# Tuning a minibinder against methanesulfonate monooxygenase

The target is methanesulfonate monooxygenase from Pseudomonadota, or possibly one domain of it. The site combines a stretch of β-strand, a helix bearing methionines, and nearby loops with polar and charged side chains.

Target sequence: MNVVAKPELKSLDDTIRETIYRACLLLDDEKFMEWLALCAPDFSYRITTYSPEIRRPMTWYEQDVAGLKGMIEMLPKHNTDHGRLTRHVTVYAVDSDPARGEAKATSSFACYRTMLDGINSHIDSGETQLFLIGKYYDRFRIDEHGPHFIERNVFLDTRRLDKGSHYPI

The 86-residue starting binder: GHFVRFRFSFNRNFDLRLDIDAERGEYHLRVRARDADSDVEVDEEGRFGPRARRRLLRLLRRILRRARDPDIRFAVRFAIMQVRRV

The predicted pose of the binder on its target:
């Protein structure tokens, strides 16, 4: 009798979590085109917040891939010192349907901004502040190459967007 | 793309929303911008085509010339790029 222990294969849910973490790492490193490579061609990106004035979510920003590419091309020309963004994310839930090749995930994130002087200064360089906090509501299509984002809704607890908020969150 | 939909809102002094559906030939632009000694308030919609594109670009470039806030300038430059591309 031959019994061979096989290594445990990574679950689909673990793969979804890893894709979310990889996306955040790419965004932190400002590797925006590599981030978009994790997205399907029909990817939709949205930033929303709750508006107590109208008692419902309000969209601050919504783009397809072409719009995001255009925004990314503009970023180096716009900002002389936007700081460096660092994300901490926790995936709260993954709801995968492998038979349909689909998945959804809910994550919580906190994004910090560390200011860079742009000048070689030894004073106060590297100050870090909480920039944004909210949730990611992500949807995925899964194929032979793995999961691809088809939707990211960034739900912000913050009611306004400040300097540097033009960068993908 | 044949769709443009976005909104920027900063500091209560700036709100820009642009919706263009080039397949249906429709657009809606809303802008409120307070910068320096001028106010701009626009809310217009209509058929999207070559004349609307030229009108939108002219308006957005006028706003850009007067804007000093870098975030407002970014939002308006982004809107210009979207109108040109759609």
């Amino acid at each position: 009798m031959n019994v061979v222990a096989k290594p445990e294969l990574k679950s689909l849910d673990d793969t979804i979590r890893e894709t979310i973490y990889r996306a955040c790492l790419l965004l932190d490193d400002e590797k925006f085109m590599e981030w978009l490579a994790l997205c399907a061609p029909d990817f939709s990106y949205r930033i929303t917040t709750y508006s107590p004035e109208i008692r419902r979510p309000m969209t601050w920003y919504e783009q397809d891939v072409a719009g995001l590419k255009g925004m990314i091309e503009m970023l180096p020309k716009h900002n002389t010192d936007h700081g460096r963004l660092t994300r901490h994310v926790t995936v709260y839930a993954v709801d995968s349907d492998p038979a349909r090749g689909e998945a959804k995930a809910t994550s919580s994130f906190a994004c910090y901004r560390t200011m860079l002087d742009g000048i070689n200064s030894h004073i106060d360089s590297g100050e870090t502040q909480l920039f944004l906090i909210g949730k990611y509501y992500d949807r995925f299509r899964i194929d032979e190459h793995g999961p691809h984002f088809i939707e990211r809704n960034v739900f912000l607890d913050t009611r306004r967007l400040d300097k540097g908020s033009h960068y993908p969150i | 793309g044949h769709f443009v939909r976005f909104r920027f809102s900063f500091n209560r002094n700036f709100d820009l929303r642009l919706d263009i559906d080039a397949e249906r030939g429709e657009y809606h632009l809303r802008v409120r911008a307070r910068d320096a000694d001028s106010d701009v308030e626009v809310d217009e919609e209509g058929r999207f085509g070559p004349r609307a594109r030229r009108r939108l670009l002219r308006l957005l470039r006028r706003i850009l010339r007067r804007a000093r806030d870098p975030d407002i300038r970014f939002a308006v430059r982004f809107a210009i790029m979207q109108v040109r591309r759609v």

All structures and binding effects here come from computation, not from experiment. Each design alters the current lead, meaning the highest-ranked sequence so far. At first that is the starting binder, which cannot be placed reliably on the target.

## F8Y and M81L

Phe8, on the binder's first strand, becomes tyrosine, and Met81, on its second helix, becomes leucine. The design ranks higher and takes the lead. A credible pose emerges, with Tyr8 against the target's His166 and Leu81 against its Gly70 and Met74. Because the changes arrive together, neither can take sole credit.

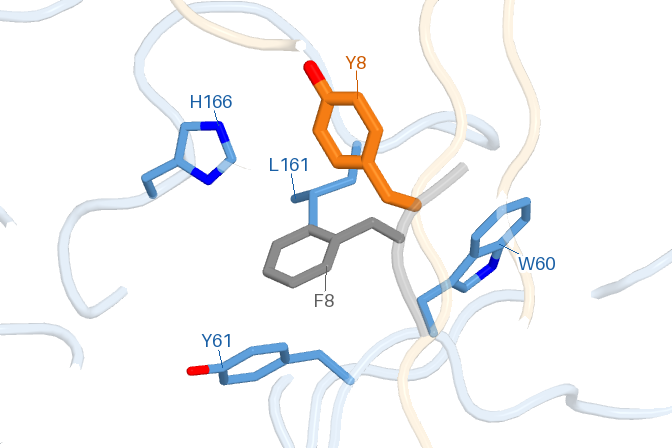
F8Y, with the old side chain in gray, the new one in orange, and target residues Trp60, Tyr61, Leu161 and His166 in blue. Throughout, dashed lines are the polar contacts of just the one model drawn; a bond that most other predictions lack is treated as absent in the text.

## Y8M and P70N

With methionine for Tyr8 and asparagine for Pro70, at the start of the second helix, computed binding goes down. The old residues rest on the target's His166 and on its Asn79 and Thr80, respectively, while the variant has no dependable pose. Either change could be responsible, and both are dropped.

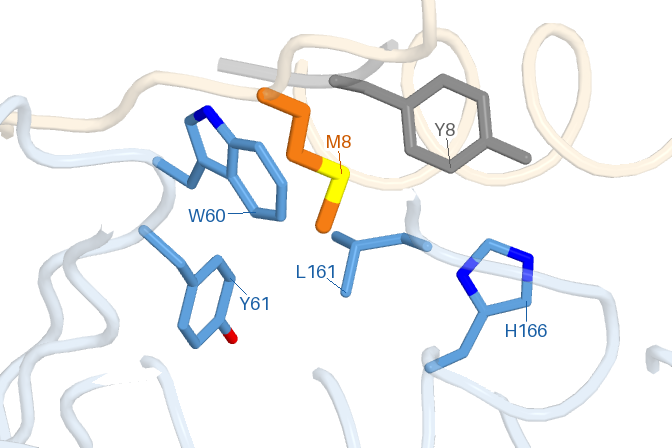
Y8M beside target Trp60, Tyr61, Leu161 and His166.

## S9A

Trimming Ser9 to alanine on the first strand has a positive predicted effect, and the change stays. Serine lies against the target's Trp60, whereas alanine only brushes its Arg160. Elsewhere, binder Phe3 meets target Glu62, and binder Arg5 gains contact with Thr59 and a backbone hydrogen bond to Glu62. The benefit may come from how the whole strand settles.

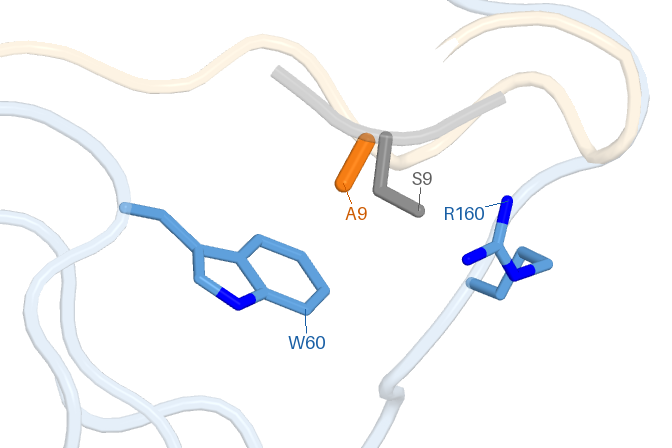
S9A with target Trp60 and Arg160.

## R85N

Replacing Arg85 with asparagine near the end of the second helix ranks lower, so arginine remains. It grazes the target's Ala66, while the shorter asparagine finds no lasting partner. Binder Phe3 and Phe10 also lose contacts, and the backbone hydrogen bond from binder Asn11 to target Leu161 disappears. Arginine's reach or charge may matter here.

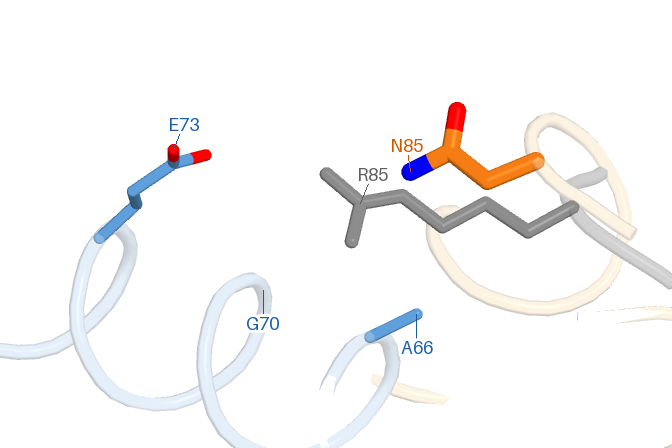
R85N near target Ala66, Gly70 and Glu73.

## L81F

Phenylalanine at helix position 81 leaves computed binding about the same, and the current lead keeps leucine. Leucine covers the target's Gly70 and Met74, but the ring meets only Gly70, so extra bulk seems to add nothing. Binder Asn11's backbone bond vanishes here too, suggesting that this loss alone need not lower a design's rank.

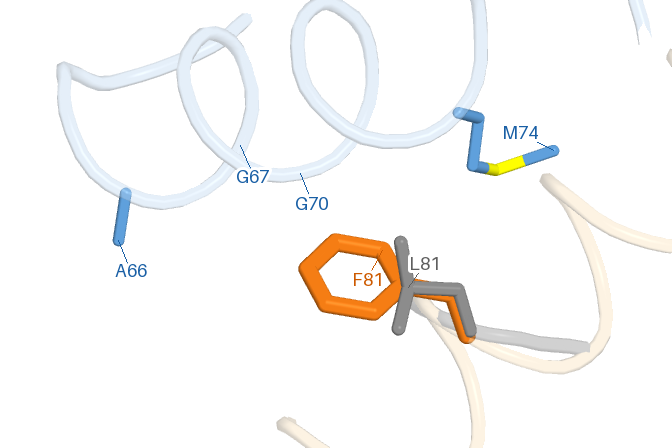
L81F with target Ala66, Gly67, Gly70 and Met74.

## F74L

The predicted effect of turning Phe74, on the second helix, into leucine is negative, and the change is discarded. The ring nestles among the target's Met71, Met74, Leu75, His78, Asn79 and His166. Leucine keeps the polar neighbors but loses the methionines and Leu75, so it probably underfills the greasy part of this pocket.

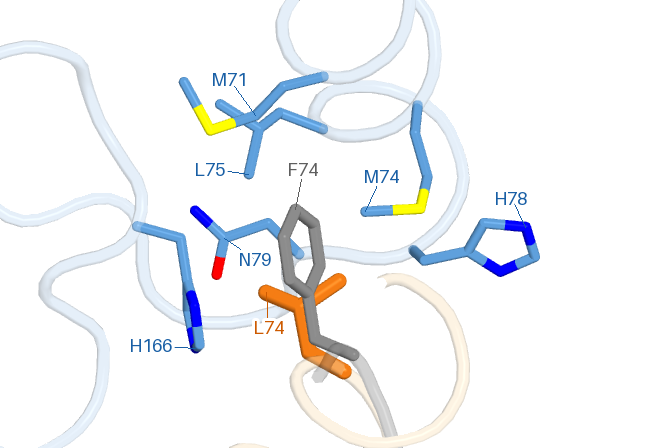
F74L among target Met71, Met74, Leu75, His78, Asn79 and His166.

## Y8F, S38G, V76I and L81S

This design puts phenylalanine at position 8, glycine at 38 on the fourth strand, and isoleucine and serine at helix positions 76 and 81. It ranks lower and is set aside.

Positions 38 and 76 have no stable hold on the target before or after, and position 8 touches it lightly either way. Ser81 loses the target's Gly70 and merely skims its Met74. Lost hydrophobic packing is a plausible cause, though no change is isolated.

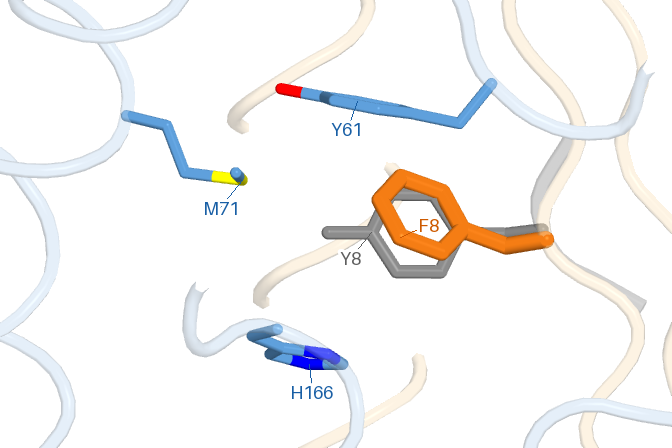
Y8F near target Tyr61, Met71 and His166.

## F74E

When binder Phe74 becomes glutamate, computed binding goes down sharply. The ring's extensive pocket contacts give way to a complex that cannot be modelled with confidence. Burying a charge beside the target's methionines is likely much costlier than merely shrinking to leucine. Phenylalanine stays.

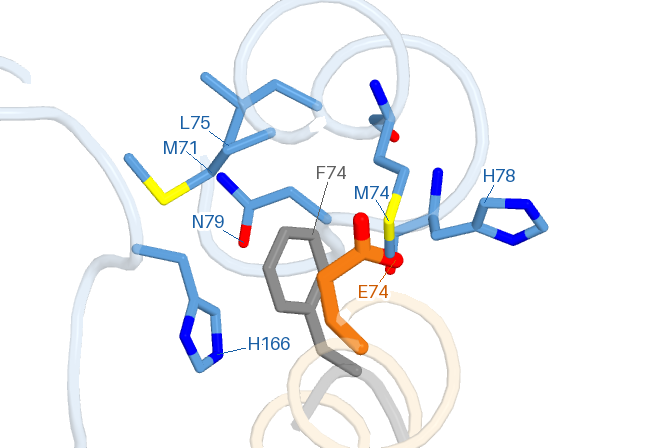
F74E laid onto the earlier design's pose, with target Met71, Met74, Leu75, His78, Asn79 and His166.

## F78L

One helical turn along, leucine replaces Phe78, and the design ranks higher, becoming the current lead. Leucine retains the target's Tyr61, Met71 and Met74 but releases Gln63.

The binder's first strand also shifts its contacts. Phe6 now meets Gln63, Tyr8 meets Tyr61, and Arg7 takes over the backbone bond to Glu62 from Arg5, while Phe3 leaves Glu62. A smaller hydrophobic residue may give the strand room to pair more favorably.

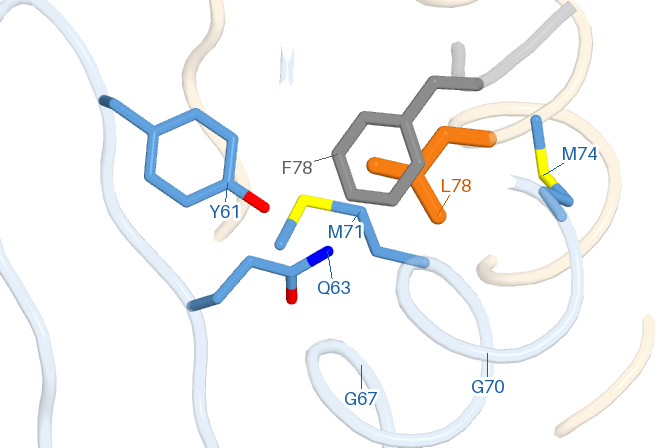
F78L with target Tyr61, Gln63, Met71 and Met74.

## P70H

Histidine in place of Pro70 makes no appreciable difference to the ranking, so the current lead is unchanged. Both residues sit against the target's Thr80, which suggests that the start of the binder's helix accepts either ring.

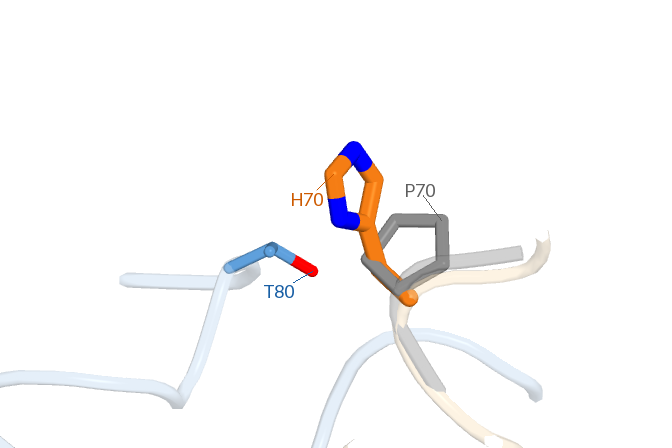
P70H beside target Thr80.

## N11V

Asn11, in the loop after the first strand, becomes valine, and computed binding goes down. Asparagine's faint contact with the target's Lys163 is lost, although binder Phe10 gains one with target Ile47. These small shifts do not readily explain the result; branched valine may suit the loop's shape poorly. Asparagine is retained.

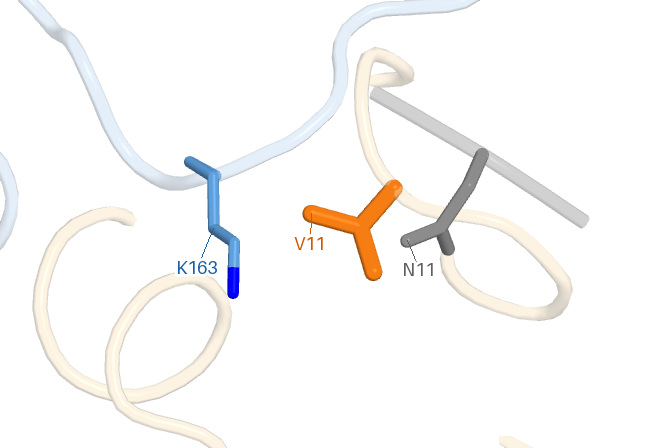
N11V near target Lys163.

## R5Y

Swapping Arg5 for tyrosine on the first strand has a strongly negative predicted effect, and the change is rejected. Arginine lies against the target's oppositely charged Glu62, while tyrosine meets Thr59 instead. Binder Phe6 and Tyr8 lose contacts and Arg7 loses its backbone bond, apparently outweighing a new hydrogen bond from binder Gln82 to target Gln63. Arg5 may help keep the strands aligned.

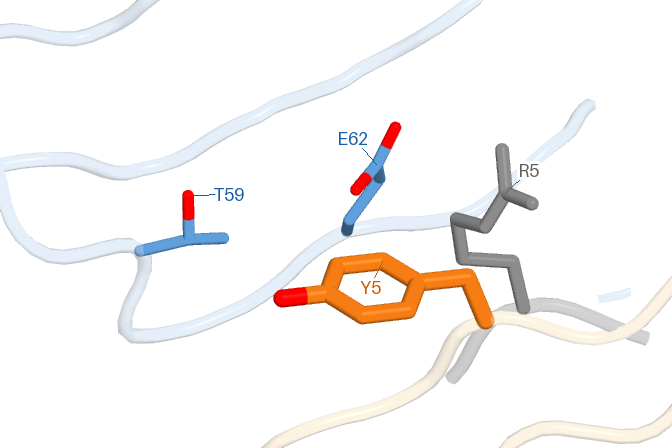
R5Y with target Thr59 and Glu62.

## Q82N

Computed binding goes up when Gln82, on the second helix, is shortened to asparagine, giving a new lead. Glutamine only brushes the target's Gln63 and Gly67, but asparagine hydrogen-bonds to Gln63. The shorter side chain probably positions the same amide group better. Binder Arg7 also gains contact with target Glu62, while Phe10 leaves Leu161.

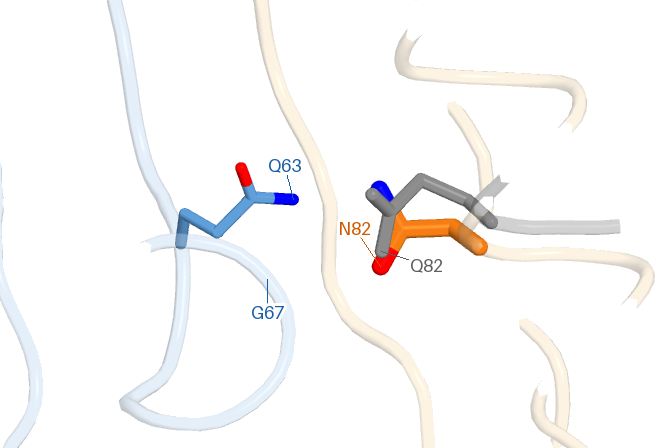
Q82N beside target Gln63 and Gly67.

## R77E

Reversing the charge at helix position 77, from arginine to glutamate, ranks far lower and is not kept. Arginine spans the target's Met74 and His78, whereas glutamate reaches only His78. Binder Arg7 and Phe74 lose contacts as well. Either the shorter reach or the negative charge could be to blame.

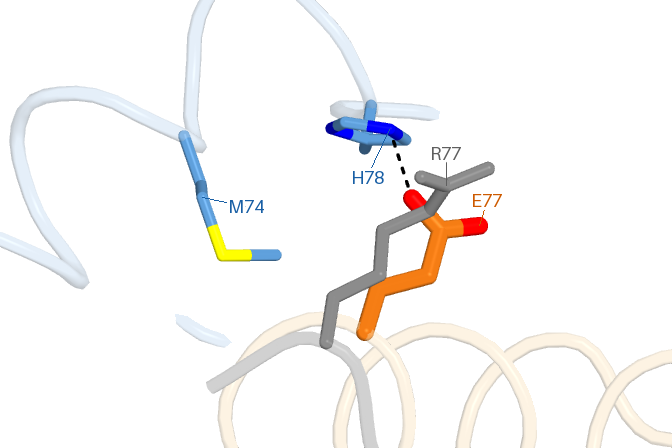
R77E with target Met74 and His78.

## R77G

Glycine at the same position also sends computed binding steeply down, so Arg77 stays. Only a glancing contact with the target's Met74 survives, and binder Arg7 and Leu78 lose target Tyr61. Since glycine is neutral, negative charge cannot explain both results. Arginine's long side chain itself seems important, although glycine may also weaken the helix.

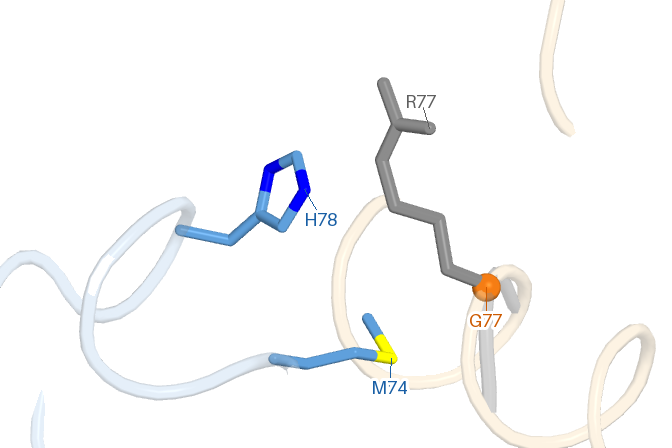
R77G with target Met74 and His78.

## H2D, F6Y, R12G and P70H

Loop residues His2 and Arg12 become aspartate and glycine, strand residue Phe6 becomes tyrosine, and Pro70 becomes histidine. The predicted effect is positive, and all are carried forward.

Position 2 has no steady partner either way, and Gly12 gives up a light touch on target Glu53. Tyr6 and His70 keep their predecessors' partners, Gln63 and Thr80. The gains lie elsewhere: binder Phe10 meets target Lys163, and Asn11 forms a backbone bond to Leu161. Glycine might let that loop settle, but the credit cannot be assigned, and P70H alone is neutral in an earlier lead.

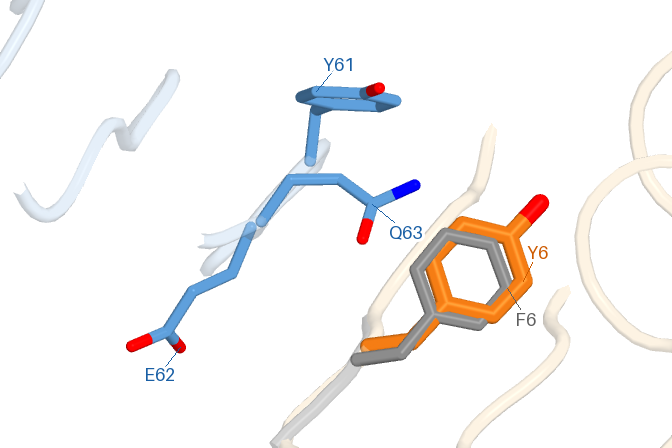
F6Y near target Tyr61, Glu62 and Gln63.

## The resulting binder

That last design is the best overall. It ranks far higher than the start and has a confidently predicted interface, carrying H2D, F6Y, F8Y, S9A, R12G, P70H, F78L, M81L and Q82N.

Final sequence: GDFVRYRYAFNGNFDLRLDIDAERGEYHLRVRARDADSDVEVDEEGRFGPRARRRLLRLLRRILRRARDHDIRFAVRLAILNVRRV

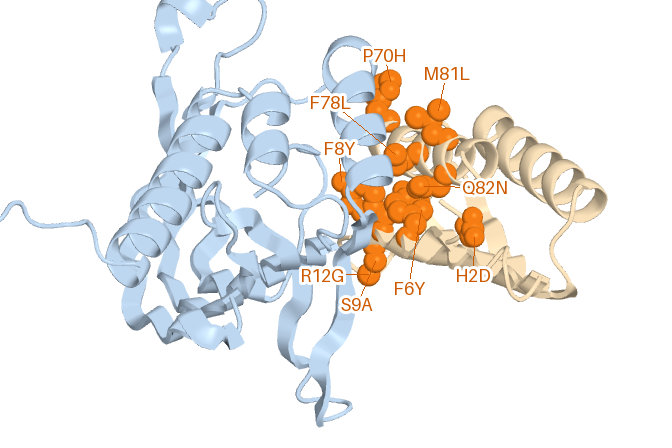
The whole final complex, with the target in pale blue, the binder in pale orange, and side chains that differ from the start as orange spheres.

## What this target wants

The predictions favor a binder strand that pairs with the target's backbone, here through Arg7, Ala9 and the adjoining Asn11, which bond to Glu62, Trp60 and Leu161. Alongside it, they favor arginine at position 5 for a salt bridge to target Glu62, a small residue at 9, and probably tyrosine at 8, which hydrogen-bonds to target His166.

On the binder's helix, they favor a large aromatic ring at 74, leucine-sized hydrophobic residues at 78 and 81, a long arginine at 77, and a short amide at 82. The final model adds salt bridges from binder Asp69 to target Lys163 and from binder Arg85 to target Asp64, plus hydrogen bonds from binder Asp71 to Gly164 and His166, though positions 69 and 71 go untested.

The changes most worth avoiding, by these predictions, are a negative charge at 74, glutamate or glycine at 77, and tyrosine at 5. Side-chain size has to be judged position by position: the same phenylalanine-to-leucine change lowers computed binding at 74 and raises it at 78.